# Reading a nanobody interface on a DUF3892 protein

The target is a DUF3892 domain-containing protein from unclassified Chloroflexota, or possibly one domain of it: MKKNKFDGVLEAVRVDQNDQLLLAKIYEKRGVVWSDHFLVNREDFIQRIKNGNVFVVGTRQYKLGSSFETSDSVQLSLNNEQAYIRLDQENSPSDNLKNLPRF

The starting binder is a nanobody (VHH): EVQLVESGGGLVQAGGSLGLSCSASGLTVSSYYTGWYRQAPGKQREFVARIFQNGVAVYADTVKGRFTISRDNAKNTVYLQMNSLKPEDTAVYYCSSKNVSDDDYWGQGTLVTVSS

In silico complex, binder last:
């Protein structure tokens, strides 16, 4: 049985004036290794989650190779065909990004 | 001990419908990303549908509009209703429960065959 905890890591976000996600800084798993971080826009990030990828909030730890210190699971809410990014389990029509680092 | 047990697979004519269920024990399905994957002979396993902890469902583009995932928390069971089935839906369907803290859990699979 393969050990697969998550497919991607959300490290930081750029937000608009209403604290809604514009850009996500993410890592993605590539087989047994992880990519460097890269930026994806809101629609791309949501689509990755809709395609079945499991994302968690985390930061890369370079001390002992490549690992992540992780926290909240990334969820979607869905209201009137609009998807929102949430770090809680509420199904509300807005993002909830908690204190995820902004850039 | 965690167990996921799929049922409901079988042979069905193209255009028909089939309902799958995934009964869980040893975990609470509403605390996991629980969903369905499928694997056709000679192909890689692919994502089909997932229901998030908050009850929101997402679907692969190839099944959107035809398949519906749902969850009954009282029965600790996740369902996949498959309508308008096509021969390319033929595959072994696996139930999976994922949590960021634990290893993934997988069922043994249930075969769905769609004849033309």
């Amino acid at each position: 049985m393969k050990k697969n905890k998550f497919d991607g890591v959300l490290e930081a976000v750029r937000v608009d004036q209403n604290d809604q996600l514009l850009l996500a800084k993410i890592y993605e798993k590539r087989g047994v290794v992880w990519s460097d971080h890269f930026l994806v826009n809101r629609e791309d990030f949501i689509q990755r989650i809709k395609n079945g990828n499991v994302f968690v909030v985390g930061t890369r730890q370079y001390k002992l190779g490549s690992s992540f210190e992780t926290s909240d699971s990334v969820q979607l809410s869905l209201n009137n065909e609009q998807a929102y990014i949430r770090l809680d389990q509420e199904n509300s029509p807005s993002d909830n990004l908690k204190n995820l680092p902004r850039f | 001990e965690v167990q996921l047990v799929e049922s409901g697979g079988g042979l069905v004519q193209a255009g028909g419908s089939l309902g799958l269920s995934c009964s869980a024990s040893g975990l609470t399905v509403s605390s996991y990303y629980t969903g369905w994957y499928r694997q056709a002979p000679g192909k890689q396993r692919e994502f089909v549908a997932r229901i998030f902890q908050n009850g929101v469902a997402v679907y692969a583009d190839t099944v959107k509009g035809r398949f519906t995932i749902s969850r009954d928390n009282a029965k600790n069971t996740v369902y996949l209703q498959m309508n308008s089935l096509k021969p390319e839906d033929t595959a072994v369907y696996y139930c999976s429960s994922k949590n960021v803290s634990d290893d993934d859990y997988w069922g043994q699979g249930t075969l769905v065959t769609v004849s033309s």

Residues are numbered sequentially along each chain, with no antibody scheme. The site takes in the target's helix end at I49–N51, the G52–N53 turn, and strand residues V54, V56 and Q75–L78, with K3, S73, V74 and Q89 in nearby loops. The nanobody brings Y33 from CDR1, framework F47, CDR2 from R50 to V58, and V100 and D103 from CDR3.

All structures and changes in binding described here are predictions, and none has been measured. Each round makes a substitution in the template, the highest-ranking design so far, and is compared with it.

## Round 1: Y33F

The binder's Y33 rests against target V54 and S73 and hydrogen-bonds to Q75 and the V74 backbone. With phenylalanine here, the design ranks higher and becomes the template. The ring keeps its packing without those bonds, while binder Q53 and N54 make new contacts with target Q75. The hydroxyl may have been competing with CDR2 for that glutamine.

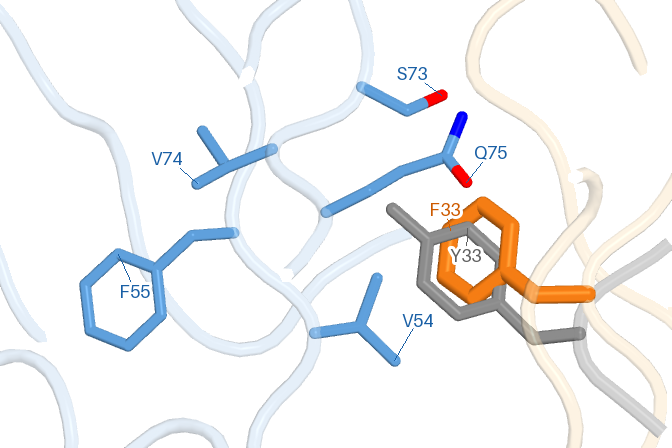
Y33F near target V54, S73, V74 and Q75, with the old side chain gray, the new one orange and target residues blue. Each close-up shows one of several predicted models, with close polar atoms joined by dashes; a bond that most other predictions lack is treated as absent in the text.

## Round 2: T34I

Next door, binder T34 has no consistent contact with the target. Isoleucine ranks higher, so the template now carries Y33F/T34I. I34 makes no steady contact either, though binder R50 gains target V54 and the S101 backbone bonds to target K5. This position usually faces the nanobody core, where a larger hydrophobe could settle the loops indirectly.

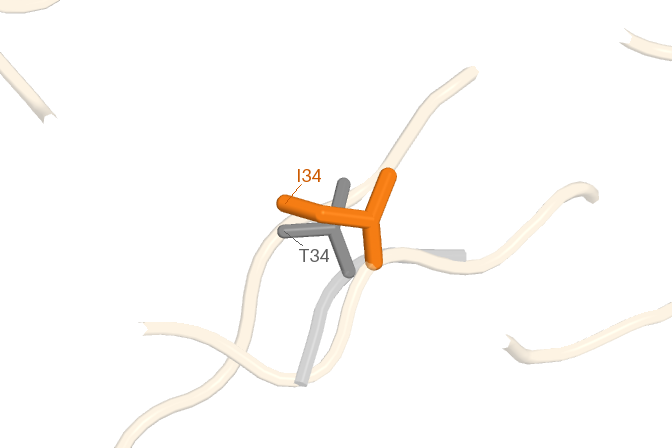
T34I, with no target residue close enough to draw.

## Round 3: F52L

In CDR2, the binder's F52 spans target I49, Q75 and L76. The leucine variant ranks lower. It keeps Q75 and L76 but lets go of I49, and a new salt bridge from binder K98 to target D7 does not compensate. Leucine probably lacks the reach to cover this patch.

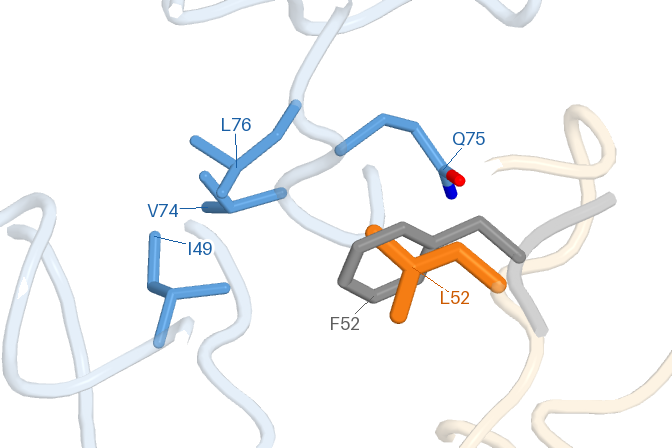
F52L beside target I49, V74, Q75 and L76.

## Round 4: F33V

The binder's F33 now lies against target V54, S73 and Q75. Valine ranks far lower. The complex cannot be modelled with confidence, so there are no contacts to interpret, but a short, β-branched side chain plausibly leaves the ring's space unfilled.

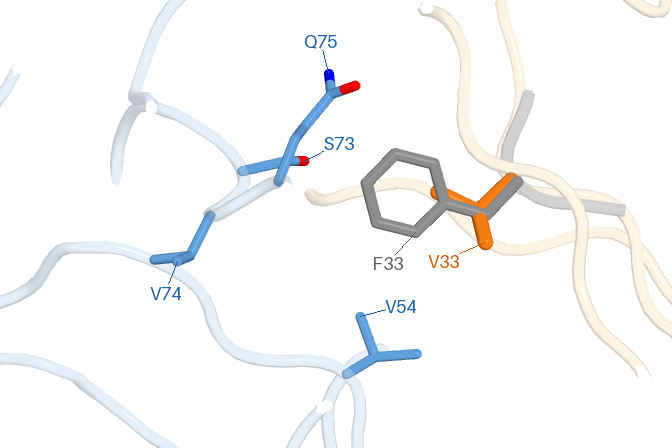
F33V with target V54, S73, V74 and Q75.

## Round 5: R50K

Binder R50 hydrogen-bonds to the backbone of target G52 and leans on V54. Swapping it for lysine gives a design that ranks far lower. The lysine bonds to the target backbone at G52 and N53 but leaves V54, and binder N54 loses its backbone bond to target Q75. Charge is conserved, so arginine's length and flat guanidinium probably matter.

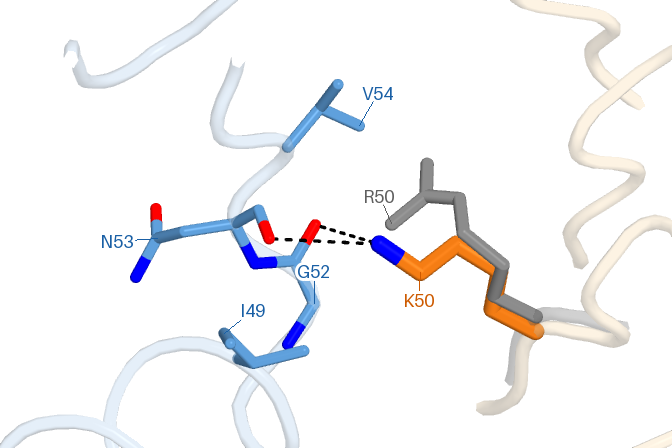
R50K near target I49, G52, N53 and V54.

## Round 6: F33L

Leucine replaces the binder ring that covers target V54, S73 and Q75. The design ranks about level, and the template keeps F33. L33 only grazes V54 and S73, while binder Q53 picks up target Q75 and binder V100 picks up S73. Leucine seems to supply enough nonpolar bulk for its neighbours to make up the difference.

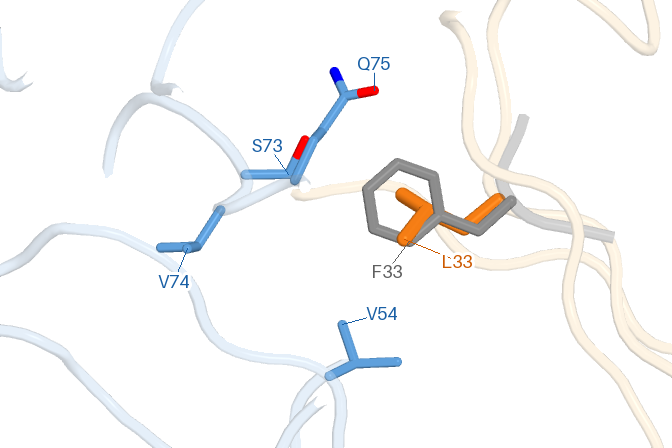
F33L among target V54, S73, V74 and Q75.

## Round 7: F33T

Threonine is tried at the same binder position, again in place of the ring facing target V54, S73 and Q75. It ranks far lower. T33 holds no lasting contact, and the binder's S101 loses its bond to target K5. Threonine shares valine's short, branched shape, which suggests that neither extends far enough.

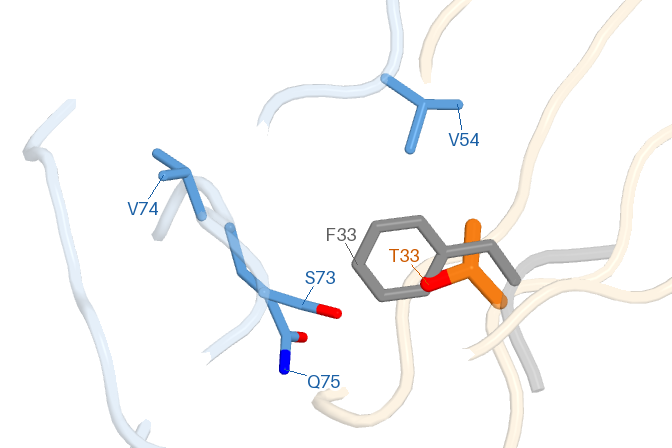
F33T opposite target V54, S73, V74 and Q75.

## Round 8: N54L

The binder's N54 bonds to the backbone of target L76, uses its own backbone to bond to Q75, and touches Q89. With leucine, the design ranks far lower. L54 contacts target Q75, S77, Q89 and E90, but both hydrogen bonds disappear. Nonpolar contact is apparently a poor exchange for an amide that satisfies an exposed strand edge.

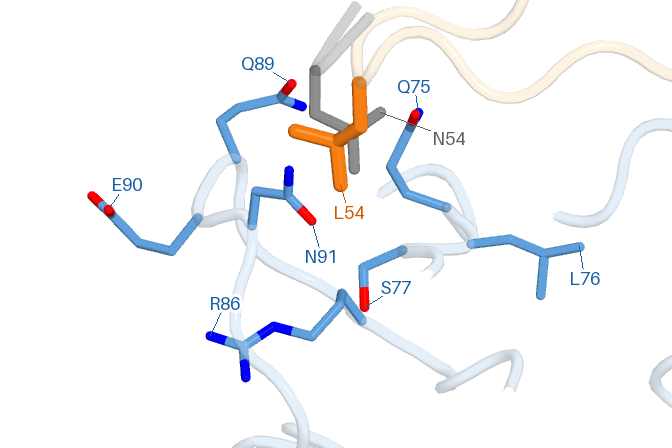
N54L near target Q75, L76, S77, Q89 and E90.

## Round 9: F33N

Asparagine takes over from binder F33, whose partners are target V54, S73 and Q75. The result ranks lower. N33 hydrogen-bonds to S73 but gives up the packing, and binder R50 and F52 lose target V54 and I49, respectively. The new bond may explain why it suffers less than valine or threonine, though it does not replace a large hydrophobe.

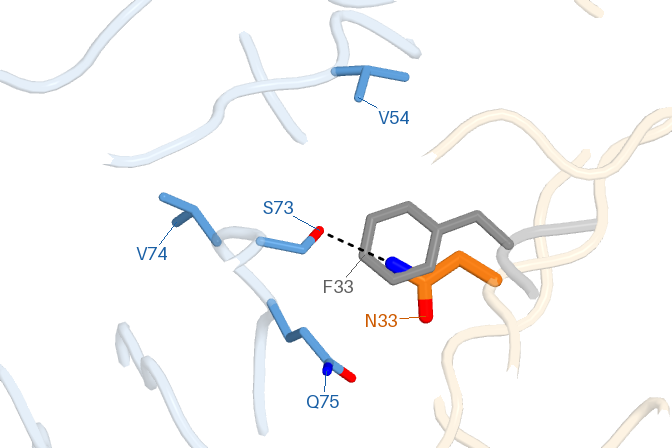
F33N alongside target V54, S73, V74 and Q75.

## Round 10: D103L

In CDR3, binder D103 just brushes target K5. Leucine leaves the rank essentially unchanged and is not kept. L103 finds no regular partner, and backbone bonds from the binder to target Q75 and K5 drop out while binder V100 gains target S73. The position looks peripheral, with little need for its charge.

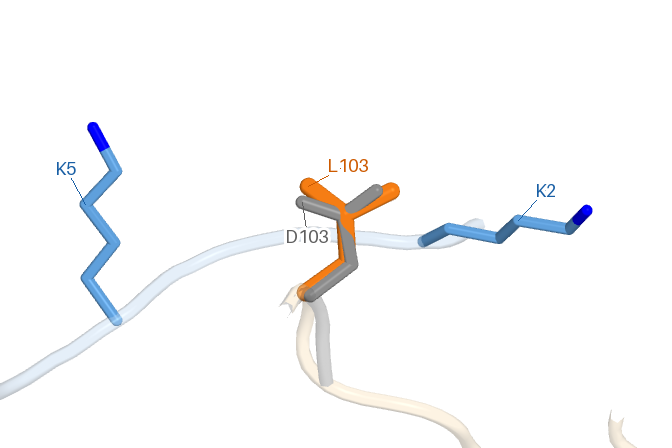
D103L near target K2 and K5.

## Round 11: V100Y

The binder's V100 sits against target V56. Tyrosine ranks about the same, so valine stays. The ring keeps V56 and extends to target S71 and D72, but this polar rim probably offers little hydrophobic surface to bury.

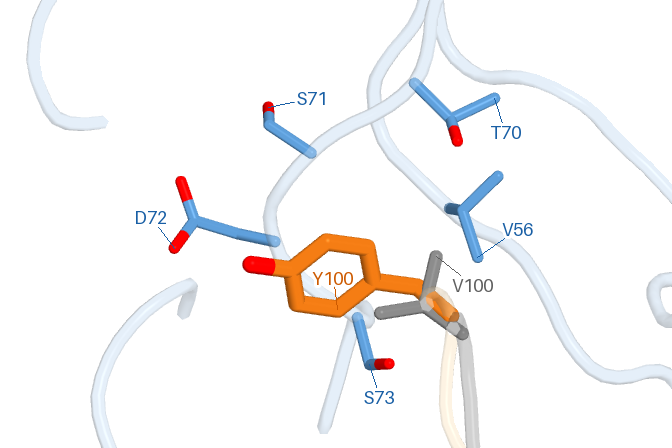
V100Y with target V56, T70, S71, D72 and S73.

## Round 12: V58D

Binder V58 lies alongside target K50. An aspartate here ranks far lower, and no reliable binding arrangement emerges. A nearby lysine might seem to invite an acid, but valine probably uses its aliphatic stem. A carboxylate there could be costly to desolvate and sit uncomfortably near the carbonyls at the helix end.

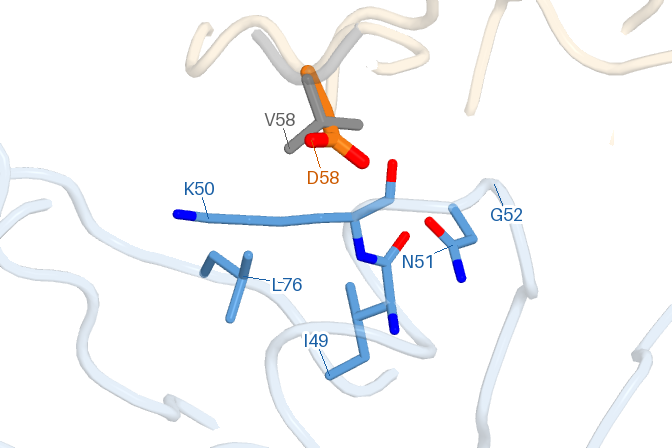
V58D near target I49, K50, N51, G52 and L76.

## Round 13: K98F

The binder's K98, in CDR3, touches target V54. Phenylalanine ranks far higher, making Y33F/T34I/K98F the template. The ring contacts target F6, V54 and V56, and binder N54 adds hydrogen bonds to target Q75 and the E90 backbone. Binder R50 loses target V54 and S101 loses its bond to target K5. The likely gain comes from covering a hydrophobic cluster with a ring in place of a charged chain.

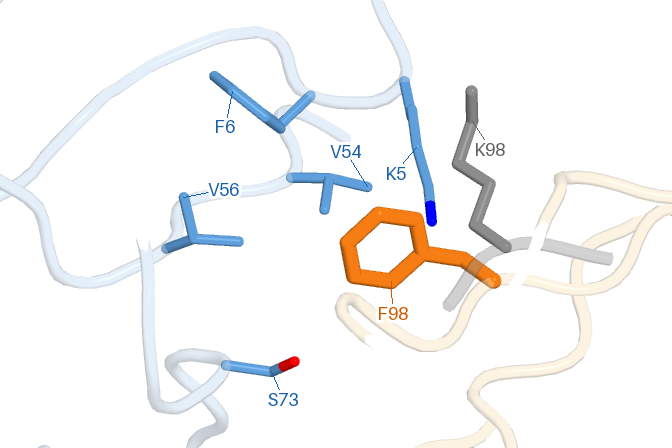
K98F beside target K5, F6, V54, V56 and S73.

## Round 14: V100I

Binder V100, still against target V56, grows by a carbon. The rank holds roughly steady, and the template is unchanged. I100 adds target F6 and T70 and a backbone bond to N4. As with tyrosine, extra contacts bring no clear benefit, suggesting that valine already does what this position needs.

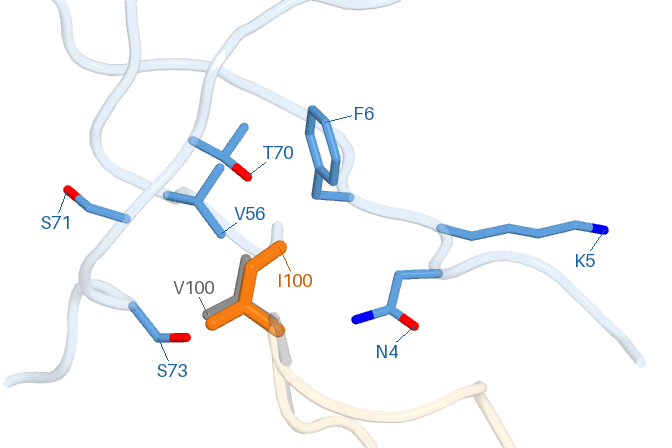
V100I near target N4, F6, V56, T70 and S71.

## Round 15: F98L

Leucine replaces the binder's F98, which covers target F6, V54 and V56. This design ranks lower. L98 keeps V54 and touches K5 but loses F6 and V56. Like the original lysine, it misses much of the cluster, so the ring's breadth appears to matter beyond hydrophobicity alone.

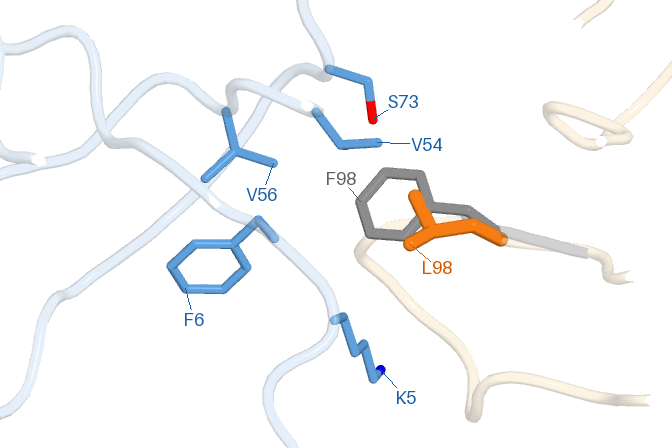
F98L with target K5, F6, V54, V56 and S73.

## Round 16: V58W

Tryptophan goes in where binder V58 meets target K50. It ranks lower. The indole keeps K50 and reaches target L76, L78 and A83, but binder F52 loses target I49, binder V56 loses L78, and binder N54 loses its bond to E90. The bulk seems to displace the rest of CDR2.

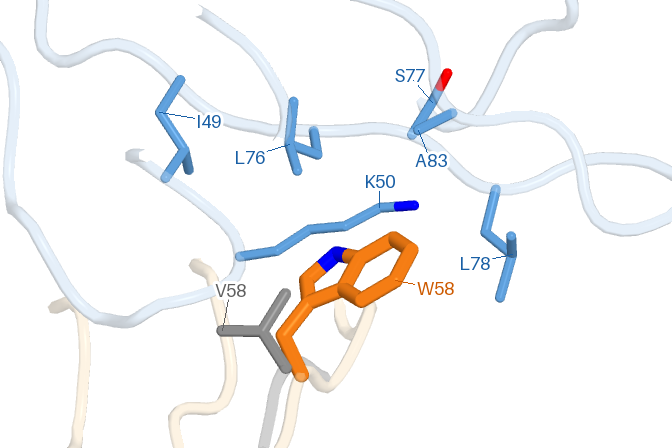
V58W among target I49, K50, L76, L78 and A83.

## Round 17: D102Y

Binder D102 has no persistent partner on the target. Tyrosine ranks on a par with the template and is not carried forward. Its backbone bonds to target N4, while binder D104 loses target K5. The ring itself finds nothing to hold, consistent with a side chain that faces solvent.

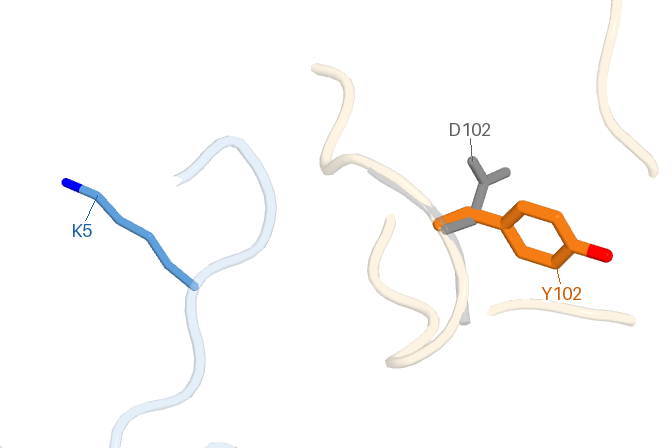
D102Y near target K5.

## Round 18: F52W

The binder's F52, against target I49, Q75 and L76, is enlarged to tryptophan. The design ranks lower, so phenylalanine remains. W52 keeps the same partners, but binder Q53 loses its backbone bond to target Q75 and binder N54 its bond to E90. Leucine seemed too short here, and tryptophan probably crowds the neighbouring hydrogen bonds.

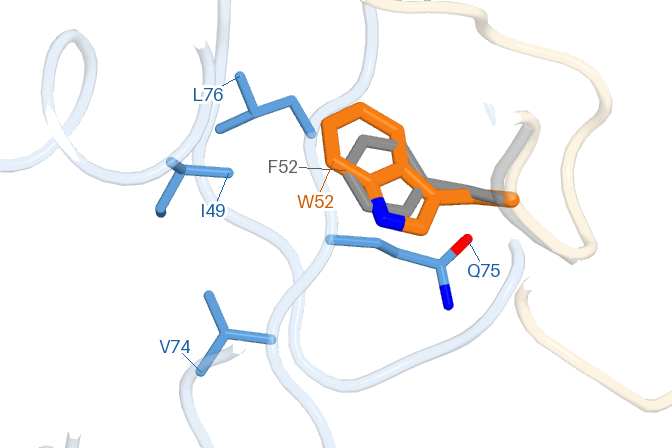
F52W beside target I49, V74, Q75 and L76.

## What this target wants

The best design is Y33F/T34I/K98F, which ranks far higher than the start and has a confidently predicted interface: EVQLVESGGGLVQAGGSLGLSCSASGLTVSSYFIGWYRQAPGKQREFVARIFQNGVAVYADTVKGRFTISRDNAKNTVYLQMNSLKPEDTAVYYCSSFNVSDDDYWGQGTLVTVSS

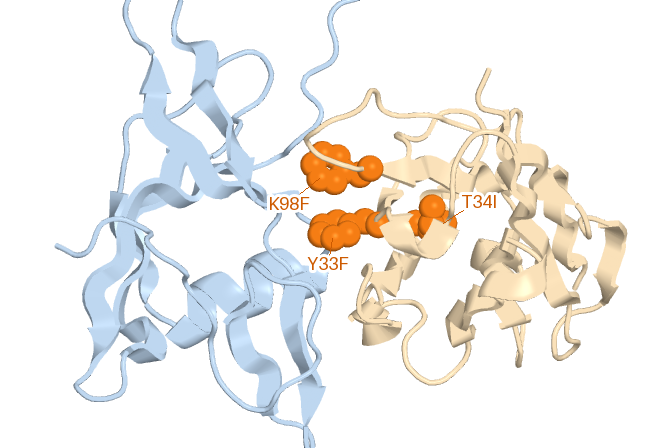
The final complex, with the target pale blue, the binder pale orange and the side chains changed from the start as orange spheres.

The predictions favor phenylalanines at binder positions 33, 52 and 98. F98 covers the target's F6, V54 and V56, and F52 bridges target I49, Q75 and L76, where both leucine and tryptophan rank lower. Position 33 needs a large nonpolar group over target V54 and S73, with leucine an acceptable alternative. Behind it, isoleucine is preferred to threonine at 34, probably for internal support.

The polar contacts are just as particular. The predictions favor arginine at binder 50, bonded to the target's G52 backbone, and asparagine at binder 54, bonded to target Q75 and the L76 and E90 backbones. Binder 58 does best with a compact valine beside target K50. Binder F47, Q53 and V56 also contact the target, but were not varied.

The changes to avoid are short side chains at binder 33, lysine at 50, a hydrophobe replacing the amide at 54, and an acid or a bulky ring at 58. Larger hydrophobes at binder 100, 102 and 103 are tolerated but bring no clear predicted gain. Added contacts appear to help when they cover the target's hydrophobic surface and leave the CDR2 hydrogen bonds in place.